# Antibody Fv design against a Nocardiopsis immunity protein

The target was a contact-dependent growth inhibition system immunity protein from Nocardiopsis, possibly a single domain of it: MSNIEEKYPTIKKLFITYLHQDWTIDGENLPDLFENLKALQGMSADLIQEINSLLSENYSNEDLDYIFFNRWLAGYEPDEDEGETWHDVLRQIRSISESYSQK

The starting Fv, with heavy chain (HC) and light chain (LC) each numbered sequentially: VH: EVQLQESGPGLVKPSQSLSLTCTVTGYSIAGNYLWNWLRQLPGNKLEWMGYIRNERSIKYNPSLKRRISITRDTSKNQFFLQLNSVTTEDTATYYCARMERSLFLRIDYWGQGTSVTVSS VL: DIQMTQTTSSLSASLGDRVTISCRASQDIRDGLNWYQQKPDGTVKLLIYYASTLQSGVPSRFSGSGSGTDYSLTISNLDQDDIATYFCQQAYSRTATFGGGTKLEIK

Modelled complex:
Amino acid sequence: MSNIEEKYPTIKKLFITYLHQDWTIDGENLPDLFENLKALQGMSADLIQEINSLLSENYSNEDLDYIFFNRWLAGYEPDEDEGETWHDVLRQIRSISESYSQK
Amino acid sequence: EVQLQESGPGLVKPSQSLSLTCTVTGYSIAGNYLWNWLRQLPGNKLEWMGYIRNERSIKYNPSLKRRISITRDTSKNQFFLQLNSVTTEDTATYYCARMERSLFLRIDYWGQGTSVTVSS
Amino acid sequence: DIQMTQTTSSLSASLGDRVTISCRASQDIRDGLNWYQQKPDGTVKLLIYYASTLQSGVPSRFSGSGSGTDYSLTISNLDQDDIATYFCQQAYSRTATFGGGTKLEIK
């Protein structure tokens, strides 16, 4: 059993359930997805916690690509032409999640 | 039952573009796989050139990034390589191949290979 | 960028022999290592994936081992059909980097 699934179950659900190969059915980009899907808004507090924990680790972009793209089959990918990494994608998701989170 | 076959000219002049077609039978290229071009340079050097998954997911070897374009036509079940501004260093056997999108990234089906010579 | 090194470019052995082909990665690839056989006519097939798992239809006399940065392909009971060049491929990233190949000849 992968340790990643135990530590980051909400991030896993995000990628498998919402950022799958056909994710553009639900919106044009990440902010649009969160605006259109109340389930994502409801995950926001857990996403912030898990993203903070994941970013505090020493994962390389290749490590995260192996997890998100190869293992979880994400359809959403970083924009490599703009130099975007998986860390940048996670930071964007955290920023969006902060706009929906209540203390 | 999945088969891939390369086709295209075997001789290209320097500074021109190399264009190859991969025809796929037995599986739809719109499926969730990575459709790759590779080449074997002199000295047995296998070089990954790039892949297309769909129009939003294309990746190129950084050494070729300025010269390469990979596209597909799902209605013909074909994907294409274009390599611009070729030199004699681009002389190679070119392969198309299917790479599994999984933890294993298996390249499970390969074309037979097509020899391309770049010379005057 | 992950570099793959096969230091032995050529190997000569007898029918029935046991040979081991080595492959080293420039970083830990976490068992993301595949082995391919290229026959003299240029045809390529997958032998081993995820360091040690046999592809369906591959004889059990082929085996893979290793971890981290160091991996090996072992071929037991060499057969005439095993005349080929063997390549390792890192399968940790989508950039499919290959080793330089090891050509096996049978005396």
């Amino acid at each position: 059993m992968s340790n990643i699934e135990e530590k980051y179950p909400t991030i896993k659900k995000l990628f498998i359930t919402y950022l799958h190969q056909d994710w553009t059915i639900d919106g044009e980009n990440l902010p649009d997805l969160f605006e259109n899907l109340k389930a994502l808004q409801g995950m926001s507090a857990d996403l912030i916690q898990e993203i903070n924990s994941l970013l505090s680790e020493n994962y390389s972009n290749e490590d995260l690509d192996y997890i998100f793209f190869n293992r979880w089959l994400a359809g959403y990918e970083p924009d490599e032409d703009e130099g975007e990494t998986w860390h940048d994608v996670l930071r964007q998701i955290r920023s969006i999640s902060e706009s929906y989170s209540q203390k | 039952e999945v088969q891939l076959q390369e086709s295209g000219p075997g001789l290209v002049k320097p500074s021109q573009s190399l264009s190859l077609t991969c025809t796929v039978t037995g599986y739809s290229i719109a499926g969730n796989y990575l459709w790759n071009w590779l080449r074997q340079l002199p000295g047995n050097k296998l070089e990954w050139m790039g892949y297309i998954r769909n129009e939003r997911s294309i990746k190129y070897n950084p050494s070729l990034k300025r010269r390469i374009s990979i596209t597909r036509d799902t209605s013909k079940n074909q994907f294409f390589l274009q390599l611009n501004s070729v030199t004699t260093e681009d002389t190679a056997t070119y392969y198309c191949a299917r790479m599994e999108r999984s933890l294993f990234l298996r390249i499970d089906y390969w074309g037979q290979g097509t020899s391309v010579t770049v010379s005057s | 960028d992950i570099q793959m090194t096969q230091t032995t470019s050529s190997l000569s052995a007898s029918l029935g022999d046991r040979v081991t082909i080595s492959c080293r990665a420039s970083q830990d690839i976490r068992d993301g290592l595949n082995w391919y056989q290229q026959k003299p006519d240029g045809t390529v097939k997958l032998l081993i994936y995820y360091a040690s798992t046999l592809q369906s239809g591959v004889p059990s006399r082929f085996s893979g081992s290793g971890s981290g940065t160091d991996y090996s392909l072992t071929i037991s009971n060499l057969d005439q059909d095993d005349i080929a060049t063997y390549f390792c491929q890192q399968a940790y990233s989508r950039t499919a980097t290959f080793g330089g190949g090891t050509k096996l000849e049978i005396k």

All structures and binding outcomes here were computed, and none was measured experimentally.

## Step 1: HC S57R

Relative to the starting design, HC S57R made the Fv a poorer predicted binder. In CDR-H2, S57 had hydrogen-bonded to target E77. Arginine might have been expected to suit that carboxylate, but the variant could not be placed reliably, perhaps because the longer side chain lacked room. The starting design remained the current lead.

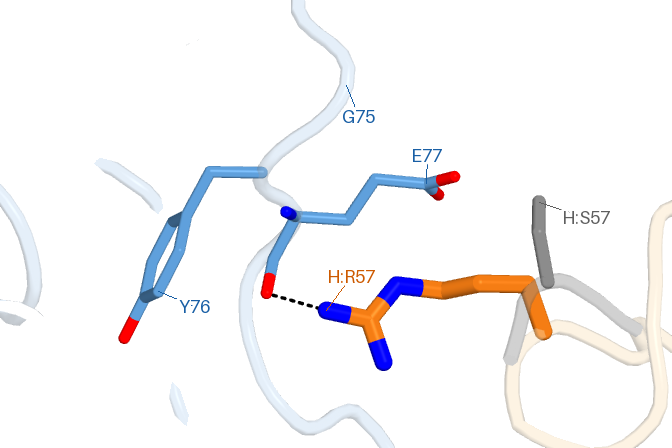
HC S57R beside target G75, Y76 and E77, with the old side chain gray, the new one orange and target residues blue. Dashes in these pictures mark polar contacts in a single prediction; some don't hold up in repeat predictions, and the text doesn't count them.

## Step 2: HC S102R and L103N

Introduced into the current lead, HC S102R and L103N produced a predicted gain in binding. In CDR-H3, S102 had only grazed target N70, whereas R102 lay against target L73. Position 103 gave up its packing with target Y66 and R71. HC F104 now met Y66, while LC Y92 left that ring and gained a hydrogen bond to target S60. Both substitutions were carried forward, their separate contributions unknown.

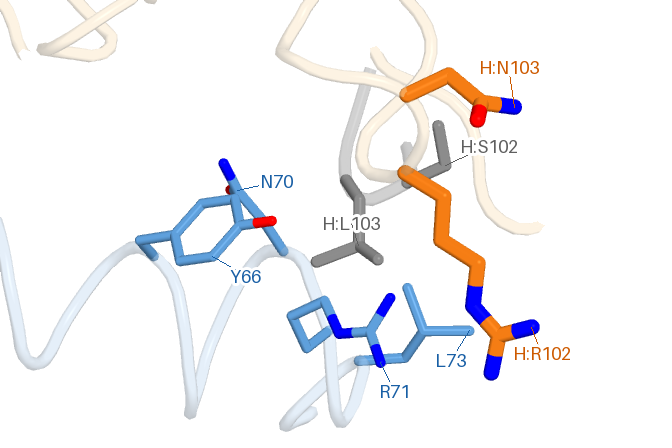
HC S102R and L103N with target Y66, N70, R71 and L73.

## Step 3: HC R101A, HC R102N and LC R94D

Predicted affinity after HC R101A, HC R102N and LC R94D was greatly reduced. HC R101 had hydrogen-bonded to the backbone of target F69 and A74, HC R102 had rested on target L73, and LC R94 had formed salt bridges with target D65 and E77. No dependable complex emerged. Charge repulsion at LC 94 was one plausible cause, and the set was dropped.

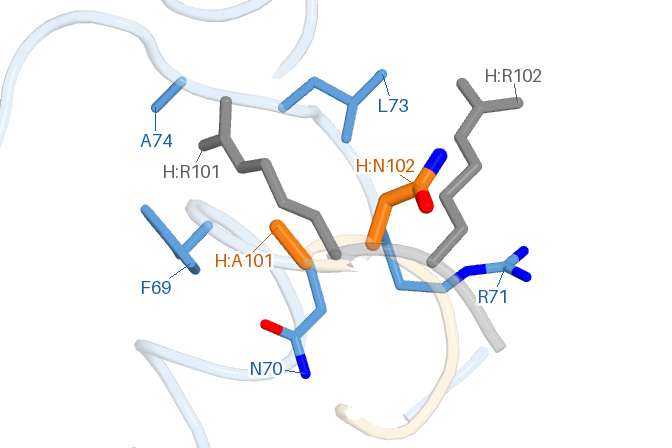
HC R101A and R102N overlaid on the earlier design's pose, with target F69, N70, R71, L73 and A74.

## Step 4: HC Y51E

The binding prediction for HC Y51E was a gain. This CDR-H2 tyrosine had only brushed target F69 and E77, and glutamate made no lasting contact. In CDR-H3, however, R101 gained hydrogen bonds to target N70 and the L73 backbone, and N103 paired backbone to backbone with N70. The benefit therefore seemed indirect, possibly through better seating of that loop. E51 was kept.

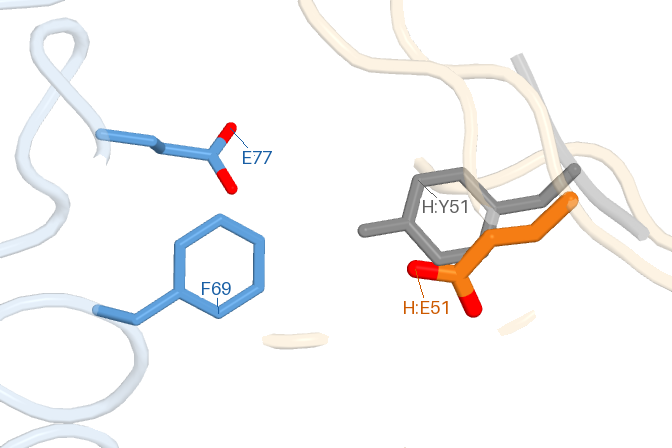
HC Y51E with target F69 and E77.

## Step 5: HC L105N

Compared with the current lead, HC L105N gave a much poorer predicted binder. The CDR-H3 leucine had packed against target N70, and with asparagine the binding arrangement became uncertain. The loop, with the neighbors position 105 then had, may have depended on that packing. Leucine stayed.

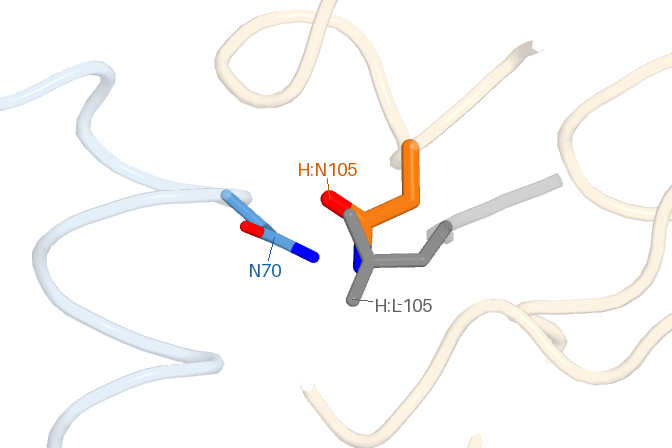
HC L105N with target N70.

## Step 6: HC L34A

Placed in the current lead, HC L34A produced a large loss in computed binding. L34 in CDR-H1 had sat against target F69, and the variant had no reliable placement. Alanine was probably too short to maintain this hydrophobic contact, and it was not adopted.

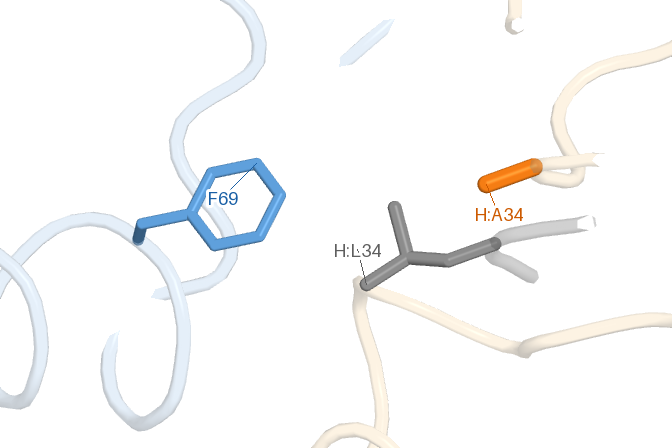
HC L34A with target F69.

## Step 7: HC N103D, F104S and L105N

Modelled affinity after HC N103D, F104S and L105N was improved. D103 formed a salt bridge with target R71, where N103 had by then made a hydrogen bond. Its backbone kept the link to target N70 and added one to target Y66. S104 largely relinquished Y66, which LC Y50 now packed against, and HC N105 hydrogen-bonded to N70.

All three were carried forward. Since L105N alone had been strongly unfavorable, its effect appeared to depend on the neighboring residues.

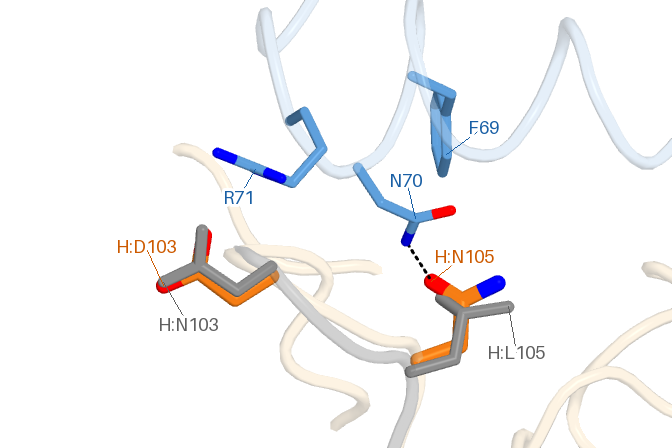
HC N103D and L105N with target F69, N70 and R71.

## Step 8: HC K59P

The computed result for HC K59P was a large loss of binding. K59 in CDR-H2 had formed a salt bridge with target E80. Proline removed the charge and may also have distorted the backbone, either of which could explain why no convincing complex was found. Lysine was retained.

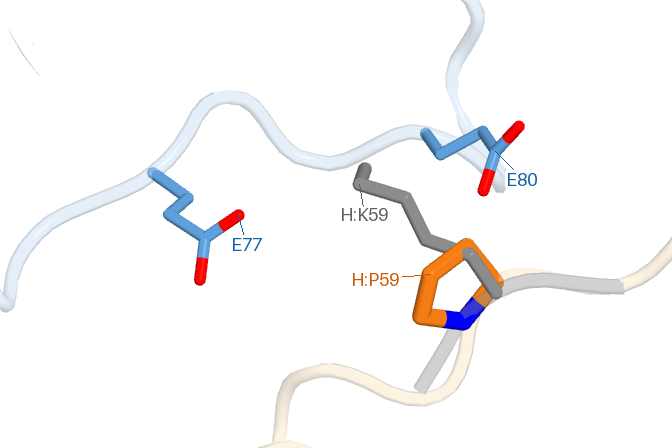
HC K59P overlaid on the earlier design's pose, with target E77 and E80.

## Step 9: HC R53Q and S104D

Relative to the current lead, HC R53Q and S104D made the Fv a far weaker predicted binder. Q53 in CDR-H2 lost arginine's salt bridge to target E77 and hydrogen bond to the target G75 backbone, while D104 only skimmed target N70. LC Y50 also left target Y66, and LC Y92 lost its hydrogen bonds. Both substitutions made the binder more negative, probably a poor match for this acidic surface, and neither was kept.

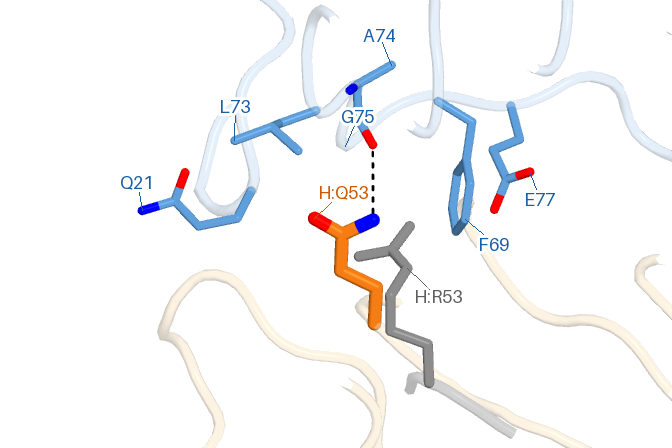
HC R53Q with target Q21, F69, L73, A74, G75 and E77.

## Step 10: HC R56V and LC R94K

Introduced together, HC R56V and LC R94K produced a predicted loss in binding. Valine gave up the CDR-H2 arginine's packing against target W23 and T24. K94 in CDR-L3 still paired with target D65 but no longer engaged E77 or F69, suggesting that charge alone could not replace arginine's broad guanidinium group. The salt bridge from HC K59 to target E80 also disappeared. The pair was discarded.

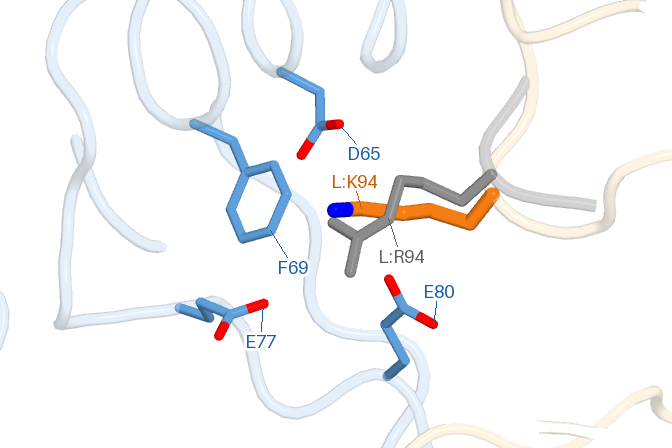
LC R94K with target D65, F69, E77 and E80.

## Step 11: HC L34F and LC S93G

Expected affinity after HC L34F and LC S93G was sharply reduced. HC L34 had packed against target F69, while LC S93 had scarcely reached target E62. The variant's position on the target was unresolved. Phenylalanine may have crowded F69, or glycine may have loosened CDR-L3. The current lead stood.

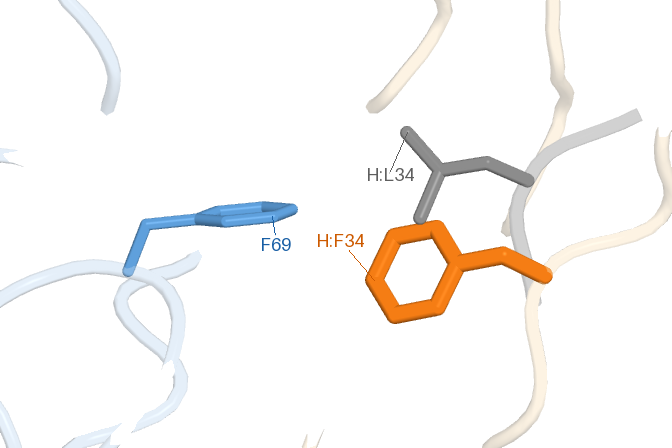
HC L34F with target F69.

## Step 12: LC Y92F

The binding prediction for LC Y92F was essentially no change. Phenylalanine preserved this CDR-L3 ring's packing against target E62 but lost the hydrogen bonds to target S60 and D63, so the hydroxyl appeared to add little overall. Tyrosine stayed in the current lead.

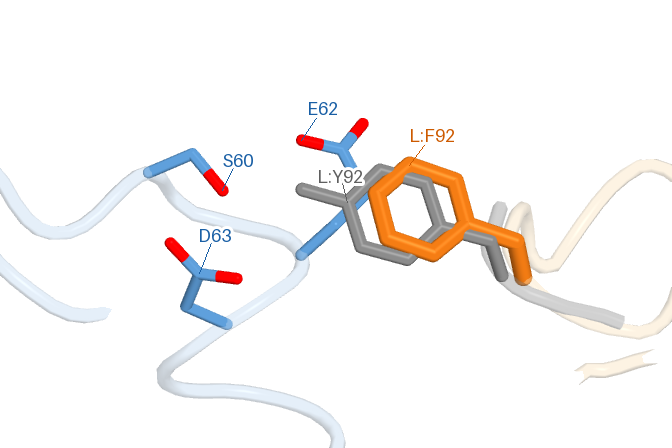
LC Y92F with target S60, E62 and D63.

## Step 13: HC N105F

Against the current lead, HC N105F gave a much poorer modelled binder. Phenylalanine traded the hydrogen bond to target N70 for packing with F69 and N70. HC R101 lost its hydrogen bonds to those same residues, and HC R56 left target T24. The bulky ring may have displaced CDR-H3, and it was not kept.

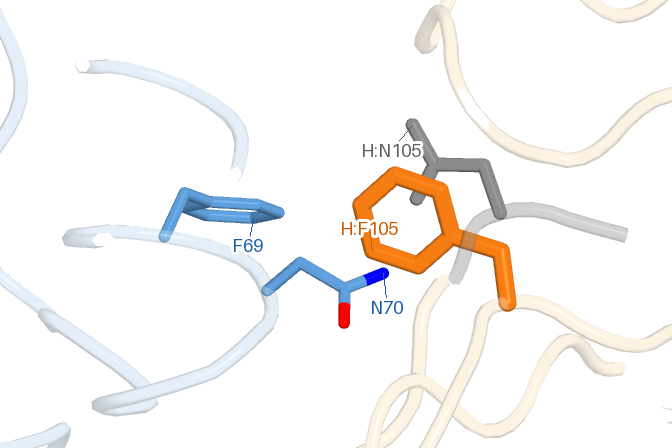
HC N105F with target F69 and N70.

## Step 14: HC N105W

In the current lead, HC N105W produced a large predicted loss in binding. Tryptophan lay against target N70 without asparagine's hydrogen bond, and the backbones of HC R101 and D103 lost their hydrogen bonds to the target. New contacts from LC Y92 to target D63 and Y66 did not compensate. Bulk again seemed to unseat the loop, and N105 remained.

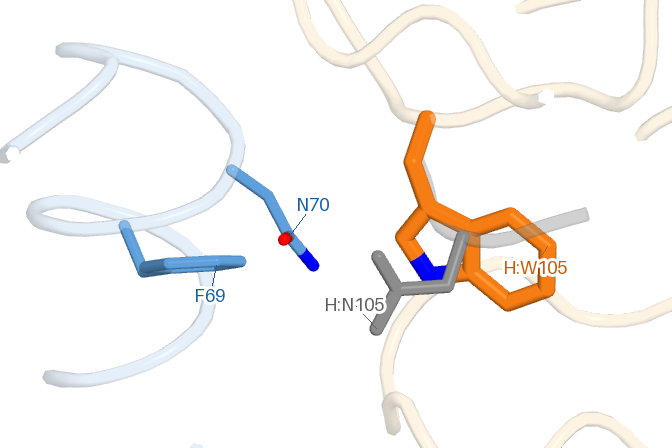
HC N105W with target F69 and N70.

## Step 15: HC Y60S and LC R94I

Computed affinity after HC Y60S and LC R94I was greatly reduced. HC Y60 had made no persistent target contact, whereas LC R94 had bridged target D65 and E77 while lying against F69. No trustworthy arrangement was found. Losing those salt bridges was the likelier cause, although Y60S could have disturbed CDR-H2. Both were dropped.

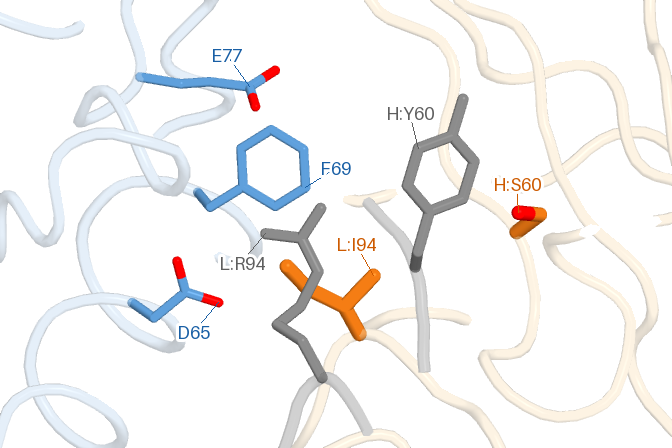
LC R94I and HC Y60S with target D65, F69 and E77.

## Step 16: HC S57K and R101F

The predicted outcome for HC S57K and R101F was a loss of binding. K57 exchanged serine's hydrogen bond to target E77 for packing there and a bond to the target P78 backbone. F101 still packed against target F69 and L73, but its ring could not donate arginine's hydrogen bonds to the backbone of F69, L73 and A74. That deficit may have outweighed the new contacts. Neither substitution was adopted.

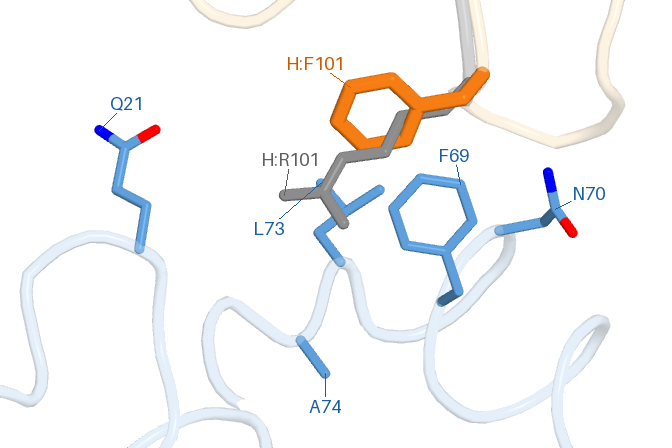
HC R101F with target Q21, F69, N70, L73 and A74.

## Step 17: HC N105R, LC Y50K and LC Y92P

Relative to the current lead, HC N105R, LC Y50K and LC Y92P made the Fv a far poorer predicted binder. HC R105 packed against target N70 instead of hydrogen-bonding, and K50 in CDR-L2 lost target Y66. LC P92 met Y66 but abandoned target S60, E62 and D63. Any of these changes could have contributed, and the set was rejected.

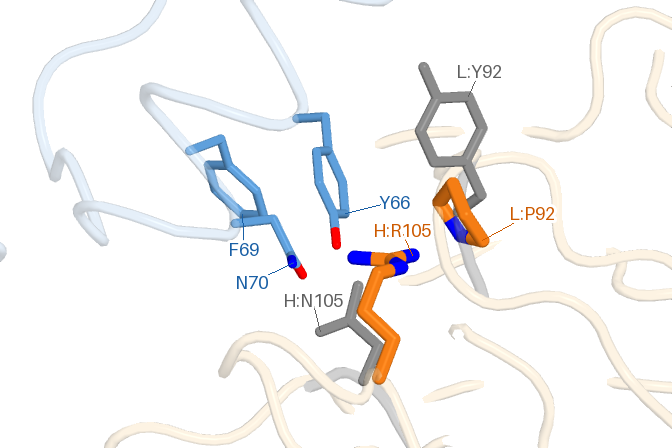
LC Y92P and HC N105R, with the old binder overlaid on the new pose, beside target Y66, F69 and N70.

## Step 18: HC S57D and LC R94S

Added to the current lead, HC S57D and LC R94S produced a large loss in modelled binding. Aspartate put a negative charge where serine had hydrogen-bonded to target E77, and LC R94S removed the cation paired with target D65 and E77. The variant could not be positioned with confidence, plausibly because of this charge mismatch. The current lead was unchanged.

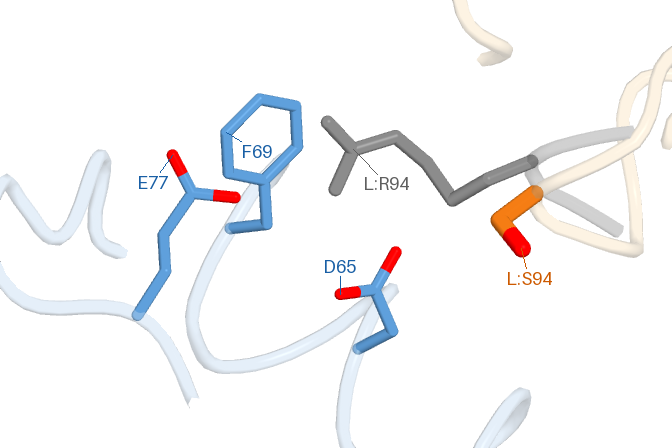
LC R94S overlaid on the earlier design's pose, with target D65, F69 and E77.

## Final design

The best design came from step 7 and carried HC Y51E, S102R, L103D, F104S and L105N. It was predicted to bind far better than the starting Fv, with a confidently modelled interface.

Its sequence: VH: EVQLQESGPGLVKPSQSLSLTCTVTGYSIAGNYLWNWLRQLPGNKLEWMGEIRNERSIKYNPSLKRRISITRDTSKNQFFLQLNSVTTEDTATYYCARMERRDSNRIDYWGQGTSVTVSS VL: DIQMTQTTSSLSASLGDRVTISCRASQDIRDGLNWYQQKPDGTVKLLIYYASTLQSGVPSRFSGSGSGTDYSLTISNLDQDDIATYFCQQAYSRTATFGGGTKLEIK

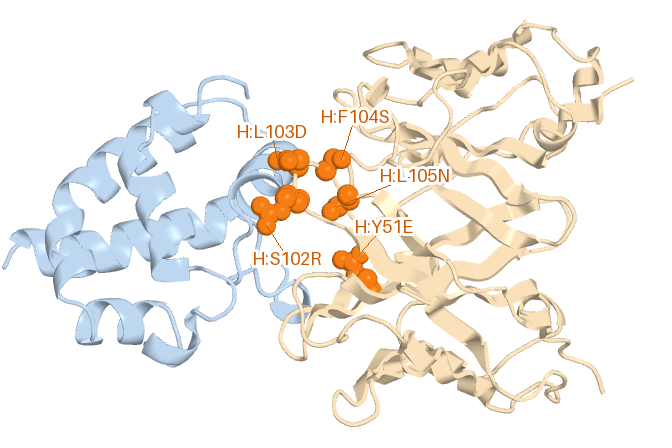
The whole final complex, with the target pale blue, the binder pale orange and side chains that differ from the start as orange spheres.

## What the predictions favored

The predictions favored positive side chains facing the target's acidic residues: arginine at LC 94 for D65 and E77, arginine at HC 53 for E77, and lysine at HC 59 for E80. HC R101 combined packing with hydrogen bonds to the target backbone. These arginines were only replaced alongside other residues, so their individual importance was inferred.

Near target F69, leucine was preferred at HC 34, and glutamate at HC 51 apparently helped indirectly. The favored CDR-H3 set R102 against target L73, D103 against target R71 and N105 against target N70, with N105 beneficial only as part of a set with D103 and S104. A small hydrogen-bonding serine suited HC 57, and either tyrosine or phenylalanine served at LC 92.

The changes to avoid, by these predictions, were removing the interface cations, adding negative charge beside target D65 or E77, shrinking HC L34 to alanine, and placing arginine at HC 57 or a bulky aromatic at HC 105.